# Nanobody swaps against a bacterial biotin carboxyl carrier domain-containing protein

Target, a biotin carboxyl carrier domain-containing protein: MVGTFYRRPAPDRPPFVEIGQDVGPDDAVCLVEVMKLFNTIVAGQAGRIVEICVEDATPVAVGQVLVRIDPAD

Starting nanobody, numbered sequentially along the chain: EVQLVESGGGLVQPGGSLRLSCTTSTSLSSIDLLGWYRQAPGKQRELVASITLGGITNYADSMKGRFTISRDNARNTVFLEMNNLTTEDTAVYYCNAEIPQNGFIVLDYWGQGTQVTVSS

This is the structural model for those sequences.
Amino acid sequence: MVGTFYRRPAPDRPPFVEIGQDVGPDDAVCLVEVMKLFNTIVAGQAGRIVEICVEDATPVAVGQVLVRIDPAD
Amino acid sequence: EVQLVESGGGLVQPGGSLRLSCTTSTSLSSIDLLGWYRQAPGKQRELVASITLGGITNYADSMKGRFTISRDNARNTVFLEMNNLTTEDTAVYYCNAEIPQNGFIVLDYWGQGTQVTVSS
Repeated sequence: MVGTFYRRPAPDRPPFVEIGQDVGPDDAVCLVEVMKLFNTIVAGQAGRIVEICVEDATPVAVGQVLVRIDPAD
Repeated sequence: EVQLVESGGGLVQPGGSLRLSCTTSTSLSSIDLLGWYRQAPGKQRELVASITLGGITNYADSMKGRFTISRDNARNTVFLEMNNLTTEDTAVYYCNAEIPQNGFIVLDYWGQGTQVTVSS
């Protein structure tokens, strides 16, 4: 286990992304909390969100796939 | 970017065999999971077979014993050998590559598809 996956920047905010949404490389897709430090994960590649593999507030491990992107290019 | 090019589809009689090929523009050793999917008219795309970088294979239940996925790292090619084909196997077959990005994100690349038609 490396941390906790969050779909949204705060409990009262909408998710960063939804399935089917187009994203650019710098767009946030989720947060991973590790030892109370919150890390914003960006897409890193332009494309479309095709899967969000894990439910909000779920423990996750190193190398666990959280989001799948269909690259735009 | 990664390009995937499928080939080997065509018309075959029931009980026949085909071998599909998918050539990638990057080394297969950089791809975590390679797979074959298919989509028949009016149906959702479904997994047929996958193979990991370490050689672990997975098959959909209906394909067990009839289909074999394999890879040739030297030629950057993944294969699907299909035997004992039936009309239910008629579909467009797609090659898929999952490439890791940023530790938690996977880039999902698809080929254009190759048509397999099983008809007497």

All structures here are computed, and every effect comes from comparing predicted interfaces, with nothing measured.

## CDR3 along the target strand

Step 1 makes the CDR3 swaps P100H and F104Y, and the predicted strength of binding grows. Neither residue at binder position 100 holds a steady contact. Like F104, Y104 lies against target V32, I41 and L66 and forms backbone hydrogen bonds with L66 and V67, but it trades V2 for V62 and G63. Binder V106 also reaches target R68, while binder D108 comes near the like-charged target D70. Neither swap can be credited alone. Both enter the parent sequence, the best design so far and the reference for each new step.

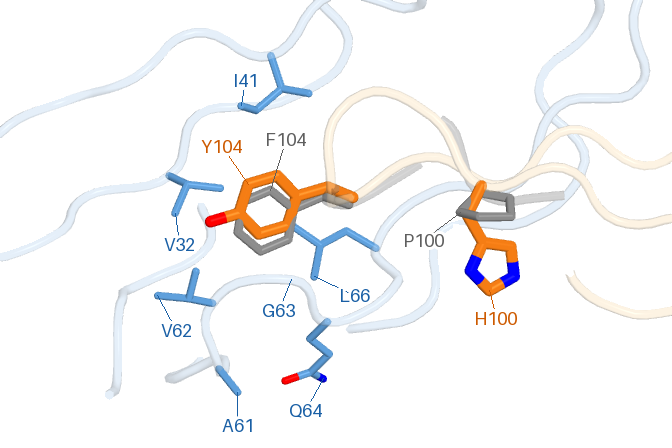
F104Y and P100H, with target V32, I41, V62 and L66; old side chains are gray, new ones orange and target residues blue. Each close-up shows one of several predicted models, with close polar atoms joined by dashes; the text goes by what most predictions agree on, which may be fewer bonds.

In step 2, D108Y is predicted to be very harmful for binding to the target. Binder D108 forms a salt bridge with target R68 and bonds to the backbone of I69, while the tyrosine variant has no reliable modelled placement. Losing the charge pair, fitting in a bulky ring, or both may be responsible. The parent sequence keeps D108.

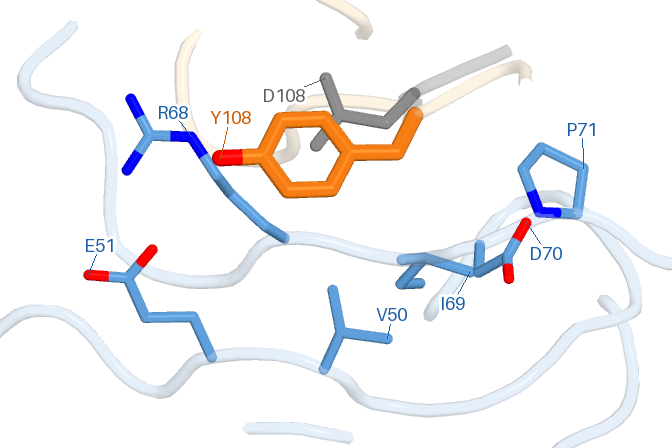
D108Y, with target R68, I69 and D70.

For Y104E with I105R in step 3, the computed outcome relative to the parent sequence is a large loss. Binder Y104 covers the nonpolar patch around target V32, I41 and L66, and I105 rests on target I41, V67 and I69. The variant cannot be positioned with confidence. Burying charges against these hydrocarbon side chains is probably costly, though the share of each swap is unknown. Both are discarded.

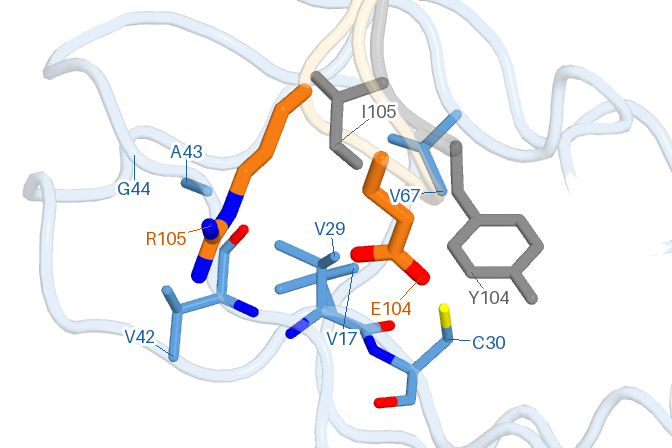
Y104E and I105R laid onto the earlier design's pose, with target V29, A43 and V67.

For the V106W variant in step 4, the predicted strength of binding shrinks sharply. Binder V106 sits against target V65 and R68, and its backbone bonds to V67 and I69, as in a paired β-strand. With tryptophan, the bound arrangement becomes uncertain. An indole ring may simply be too large for a place where the backbones run so close, and the swap is dropped.

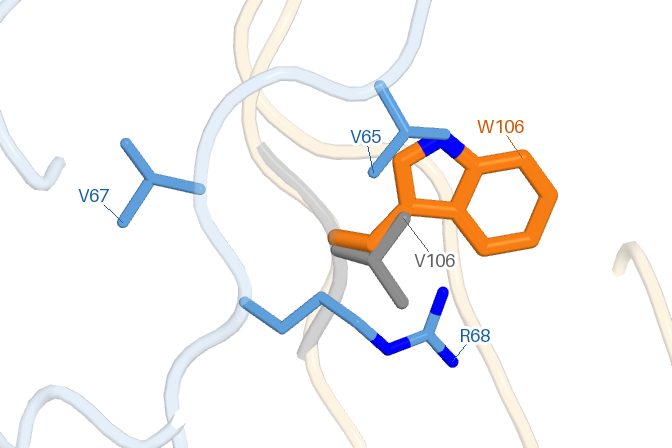
V106W, with target V65, V67 and R68.

Step 5 combines I105P and L107V, which are computed to harm binding severely. In the parent sequence these residues flank the backbone pairing at position 106, with I105 on target I41, V67 and I69 and L107 on Q45, I69 and P71. No dependable complex emerges for the variant. Proline could distort the strand and valine could fall short of the leucine's partners, but the step does not separate these possibilities. Neither swap is kept.

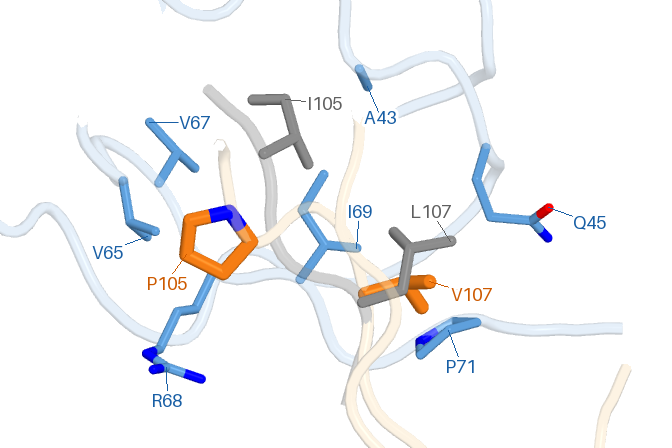
I105P and L107V laid onto the earlier design's pose, with target Q45, V67, I69 and P71.

The predicted binding outcome for L107D in step 6 is a large loss. The leucine's contacts with target Q45, I69 and P71 give way to a model with no trustworthy docking position. Aspartate is shorter and charged, so it likely makes a poor cover for the nonpolar surfaces of I69 and P71. L107 stays.

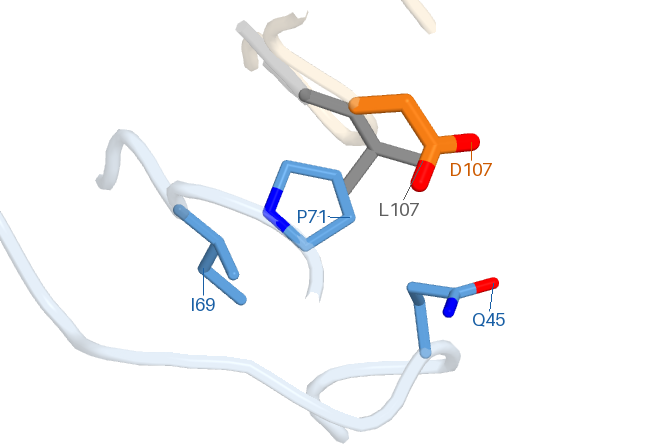
L107D laid onto the earlier design's pose, with target Q45, I69 and P71.

## The surface around target V65

With V106A in step 7, the modelled strength of binding grows. Alanine retains the valine's contacts with target V65 and R68 and its backbone bonds to V67 and I69. Binder H100 now also meets V65, while Y104 loses touch with target G63. Together with the tryptophan result, this suggests a tight space in which a smaller side chain lets the loop settle. A106 joins the parent sequence.

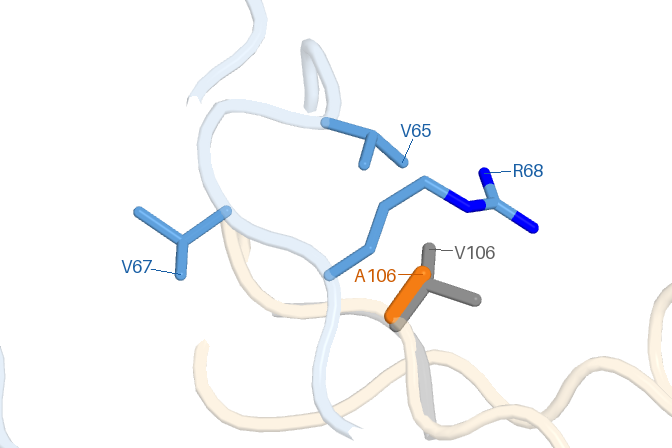
V106A, with target V65, V67 and R68.

In step 8, H100L with A106V is predicted to be very harmful for binding. L100 only grazes target V65, against which H100 sits firmly. V106 has the same partners as A106, and binder I105 shifts from target V67 toward A43. Restoring valine undoes the previous gain, and the weaker contact at position 100 may add to the cost, although H100L is not tested alone. The parent sequence is unchanged.

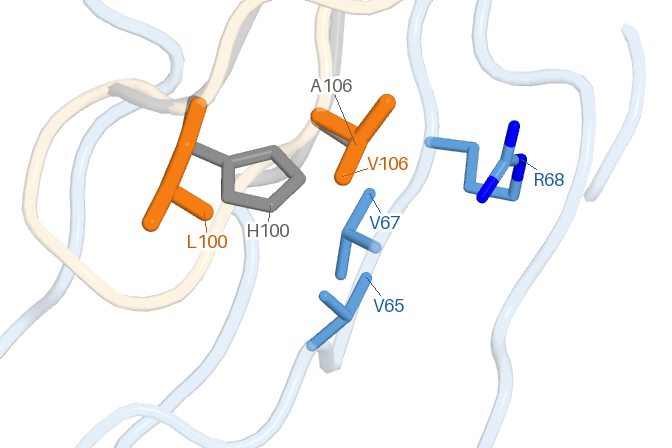
A106V and H100L, with target V65, V67 and R68.

## The patch around target I41 and the G44 loop

Step 9 introduces Y104S, and the computed outcome against the parent sequence is a loss. Serine preserves the backbone bonds to target L66 and V67 and still touches L66, but it cannot reach V32 or I41 as the tyrosine does. The ring therefore appears to add something that backbone pairing alone does not supply. Y104 is retained.

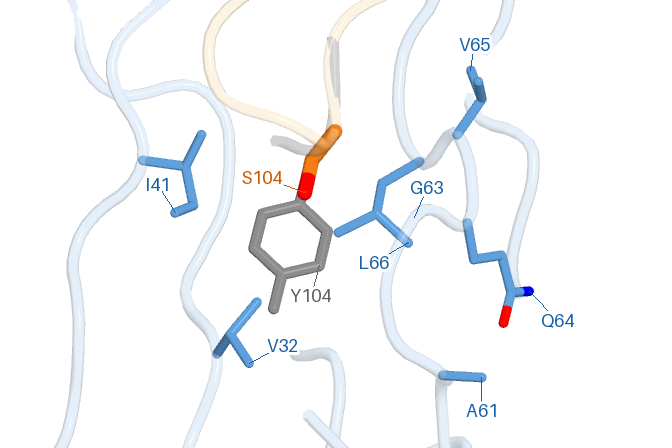
Y104S, with target V32, I41 and L66.

For the I105W variant in step 10, the expected strength of binding shrinks markedly. Isoleucine fits among target I41, V67 and I69, whereas the tryptophan variant finds no convincing position on the target. Both side chains are hydrophobic, so size and shape are the likelier problem. The swap is not carried forward.

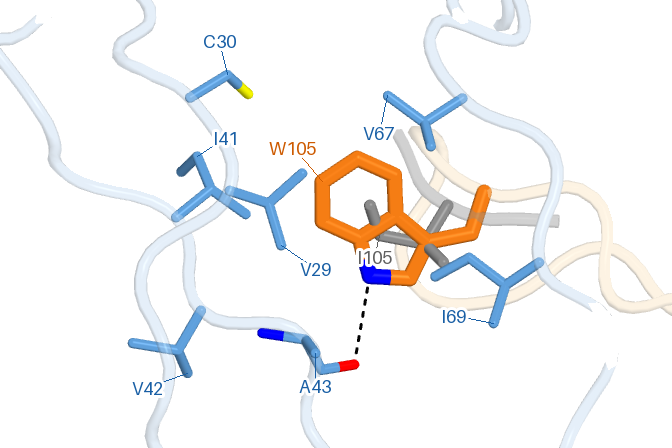
I105W, with target I41, V67 and I69.

In step 11, Q101I is predicted to be beneficial for binding to the target. Glutamine and isoleucine both lie against target G44, so the contacts do not explain the gain. Glycine leaves a flat stretch of loop exposed, which a compact nonpolar side chain might cover at less cost than a flexible polar one. The parent sequence takes up I101.

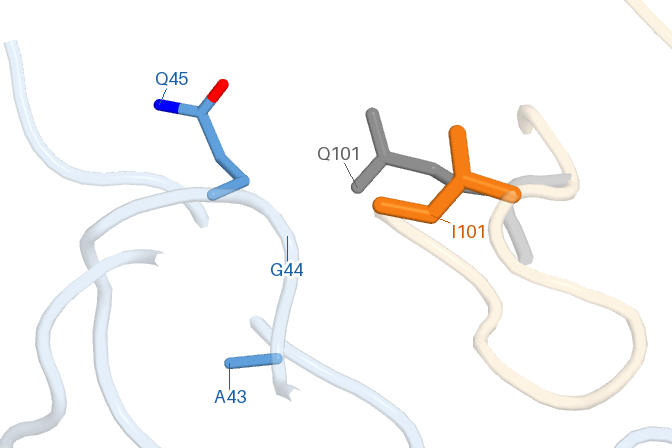
Q101I, with target A43, G44 and Q45.

The modelled binding outcome for Y104I in step 12 is a large loss. Isoleucine keeps target I41 and L66 and the backbone bonds, but gives up V32 and V62. Binder N102 also loses its hydrogen bond to the backbone of target V42. Nonpolar character thus seems insufficient here: a ring spans the patch, while a branched side chain may both cover less and disturb its neighbours. Tyrosine remains.

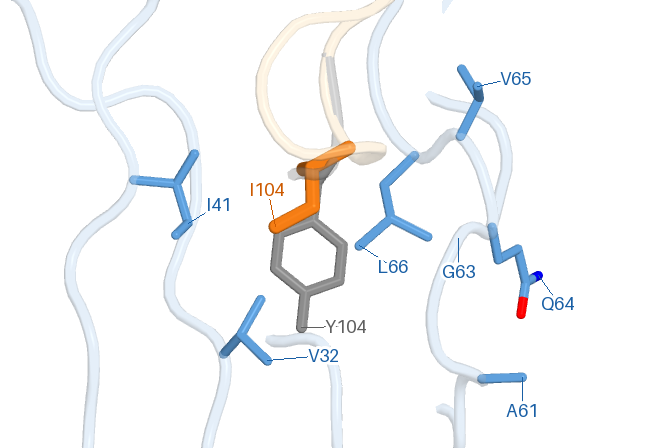
Y104I, with target V32, I41 and L66.

With I101F in step 13, the predicted strength of binding shrinks. Phenylalanine adds target A43 to the existing G44 contact, and binder W110 gains a hydrogen bond to target D70, but binder L107 comes away from target P71. The larger ring may shift the loop enough to cost more than the new contacts return. I101 is kept.

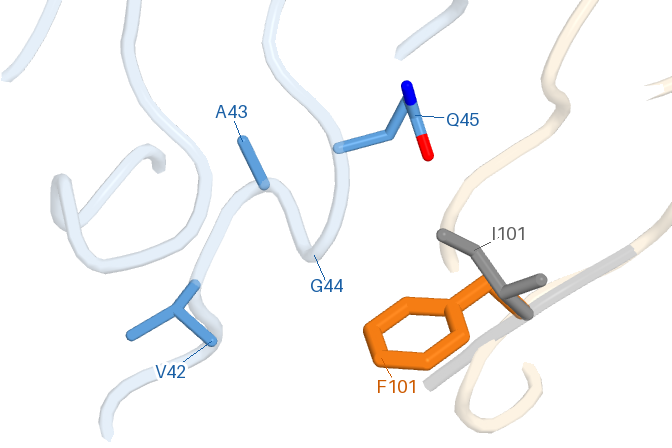
I101F, with target A43, G44 and Q45.

## Target R68 and the other CDR3 contact sites

In step 14, D108V is computed to benefit binding. Valine gives up the salt bridge with target R68 and instead rests against that residue, with the backbone bond to I69 intact. The like-charge approach to target D70 disappears, and binder A106 no longer touches R68. Relief of repulsion, nonpolar contact with the arginine's stem and valine's preference for strands could each contribute. The salt bridge appears dispensable, which points to bulk as the problem with tyrosine in step 2. V108 enters the parent sequence.

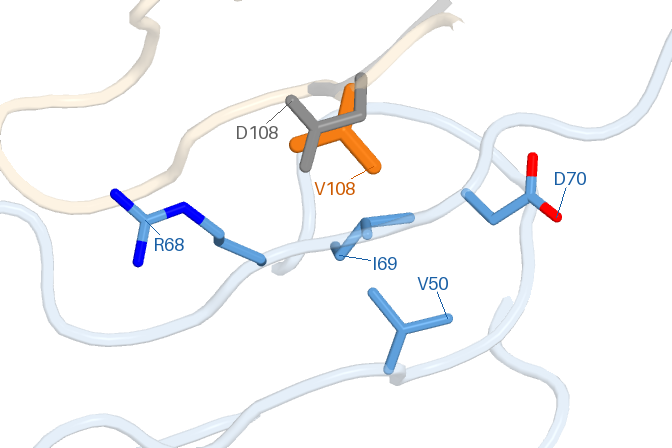
D108V, with target V50, R68, I69 and D70.

For G103A in step 15, the predicted outcome relative to the parent sequence is a loss. Both residues merely brush target G63 and Q64, so the contacts offer no explanation. Glycine can adopt backbone angles that are unfavourable for other residues, and the loop may need this freedom just before Y104. G103 stays.

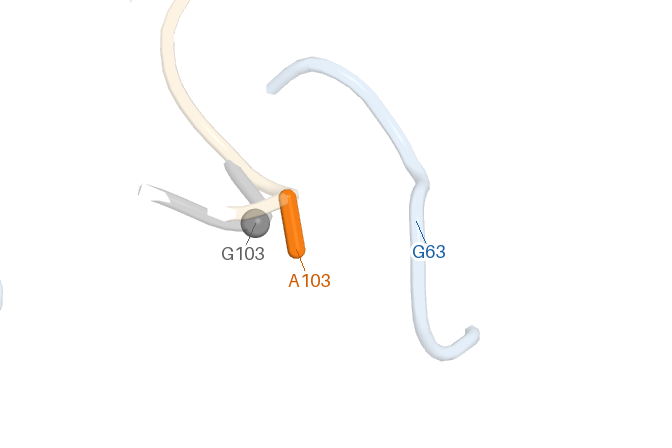
G103A, with target G63.

For the V108S variant in step 16, the computed strength of binding shrinks steeply. Serine maintains the backbone bond to target I69 but loses the valine's contact with R68. Because serine is also uncharged, avoiding repulsion from target D70 is apparently not enough. The position seems to need a side chain that engages R68, as aspartate does by charge and valine by nonpolar contact. The swap is dropped.

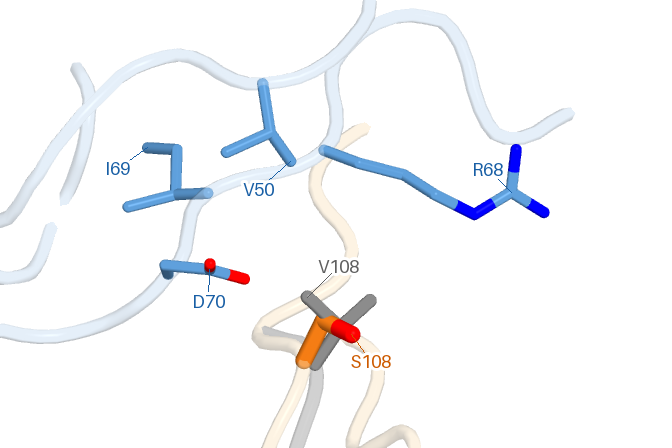
V108S, with target R68, I69 and D70.

In step 17, I105F is predicted to be harmful for binding. Phenylalanine keeps the isoleucine's partners, target I41, V67 and I69, and extends to V29, C30 and A43. However, binder I101 loses target G44, and binder Y104 loses V62. The ring seems to make room for itself at its neighbours' expense, a milder form of the crowding inferred for tryptophan. I105 is retained.

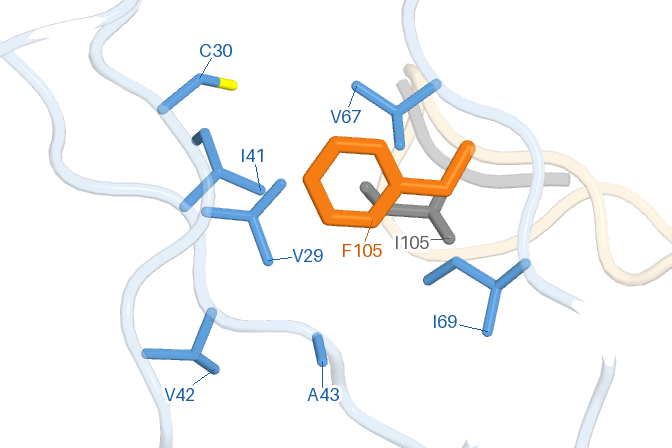
I105F, with target V29, C30, I41, V67 and I69.

The modelled binding outcome for G103V with V108T in step 18 is a large loss. V103 reaches target V62, which the glycine does not, but binder Y104 loses that contact and binder N102 loses its bond to the target V42 backbone. T108 still bonds to the backbone of target I69 but no longer lies against R68. The swaps echo steps 15 and 16, so either or both may be responsible, and neither is kept.

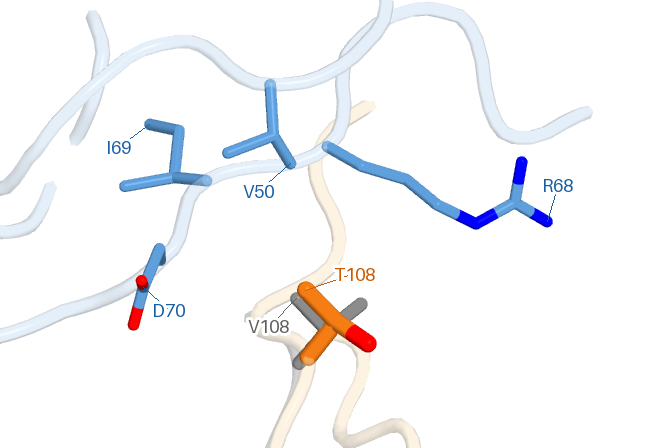
V108T, with target V50, R68, I69 and D70.

## The resulting complex

The best design overall is the one from step 14, carrying P100H, Q101I, F104Y, V106A and D108V. Its interface is modelled with confidence, and it is predicted to bind far better than the starting nanobody.

Its sequence is: EVQLVESGGGLVQPGGSLRLSCTTSTSLSSIDLLGWYRQAPGKQRELVASITLGGITNYADSMKGRFTISRDNARNTVFLEMNNLTTEDTAVYYCNAEIHINGYIALVYWGQGTQVTVSS

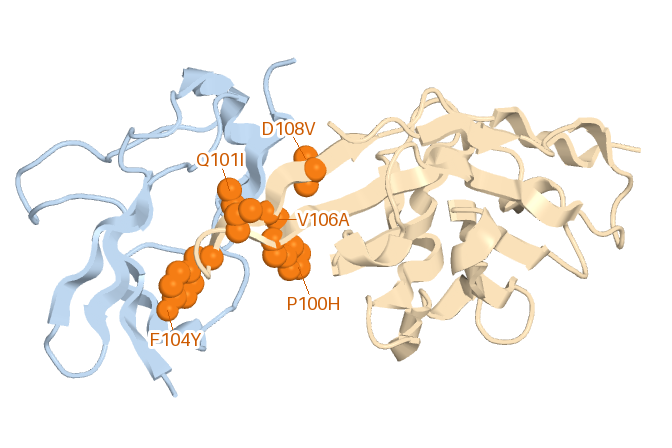
The whole final complex, with the target in pale blue, the binder in pale orange and side chains that differ from the start as orange spheres.

## What this target wants from a binder

The predictions favor a CDR3 that runs alongside the target as a strand, with the backbones of binder positions 104, 106 and 108 bonded to target L66, V67 and I69. They favor an aromatic ring at 104 over target V32, I41, V62 and L66, isoleucine at 105 among I41, V67 and I69, and leucine at 107 against Q45, I69 and P71. Alanine suits the apparently tight space at 106, and valine at 108 outperforms a salt bridge to target R68.

Around this core, the predictions favor glycine at 103 and isoleucine at 101 against target G44, with more tentative support for histidine at 100 against V65. Binder E98 pairs with target R68, N102 bonds to the V42 backbone and Y109 rests on P71, although none of these is varied.

The predictions disfavor charges on the nonpolar surfaces, large rings at 101, 105, 106 and 108, serine or isoleucine at 104, and a small polar residue at 108. Extra contacts from a bigger side chain are not expected to help when they come at the cost of those made by its neighbours.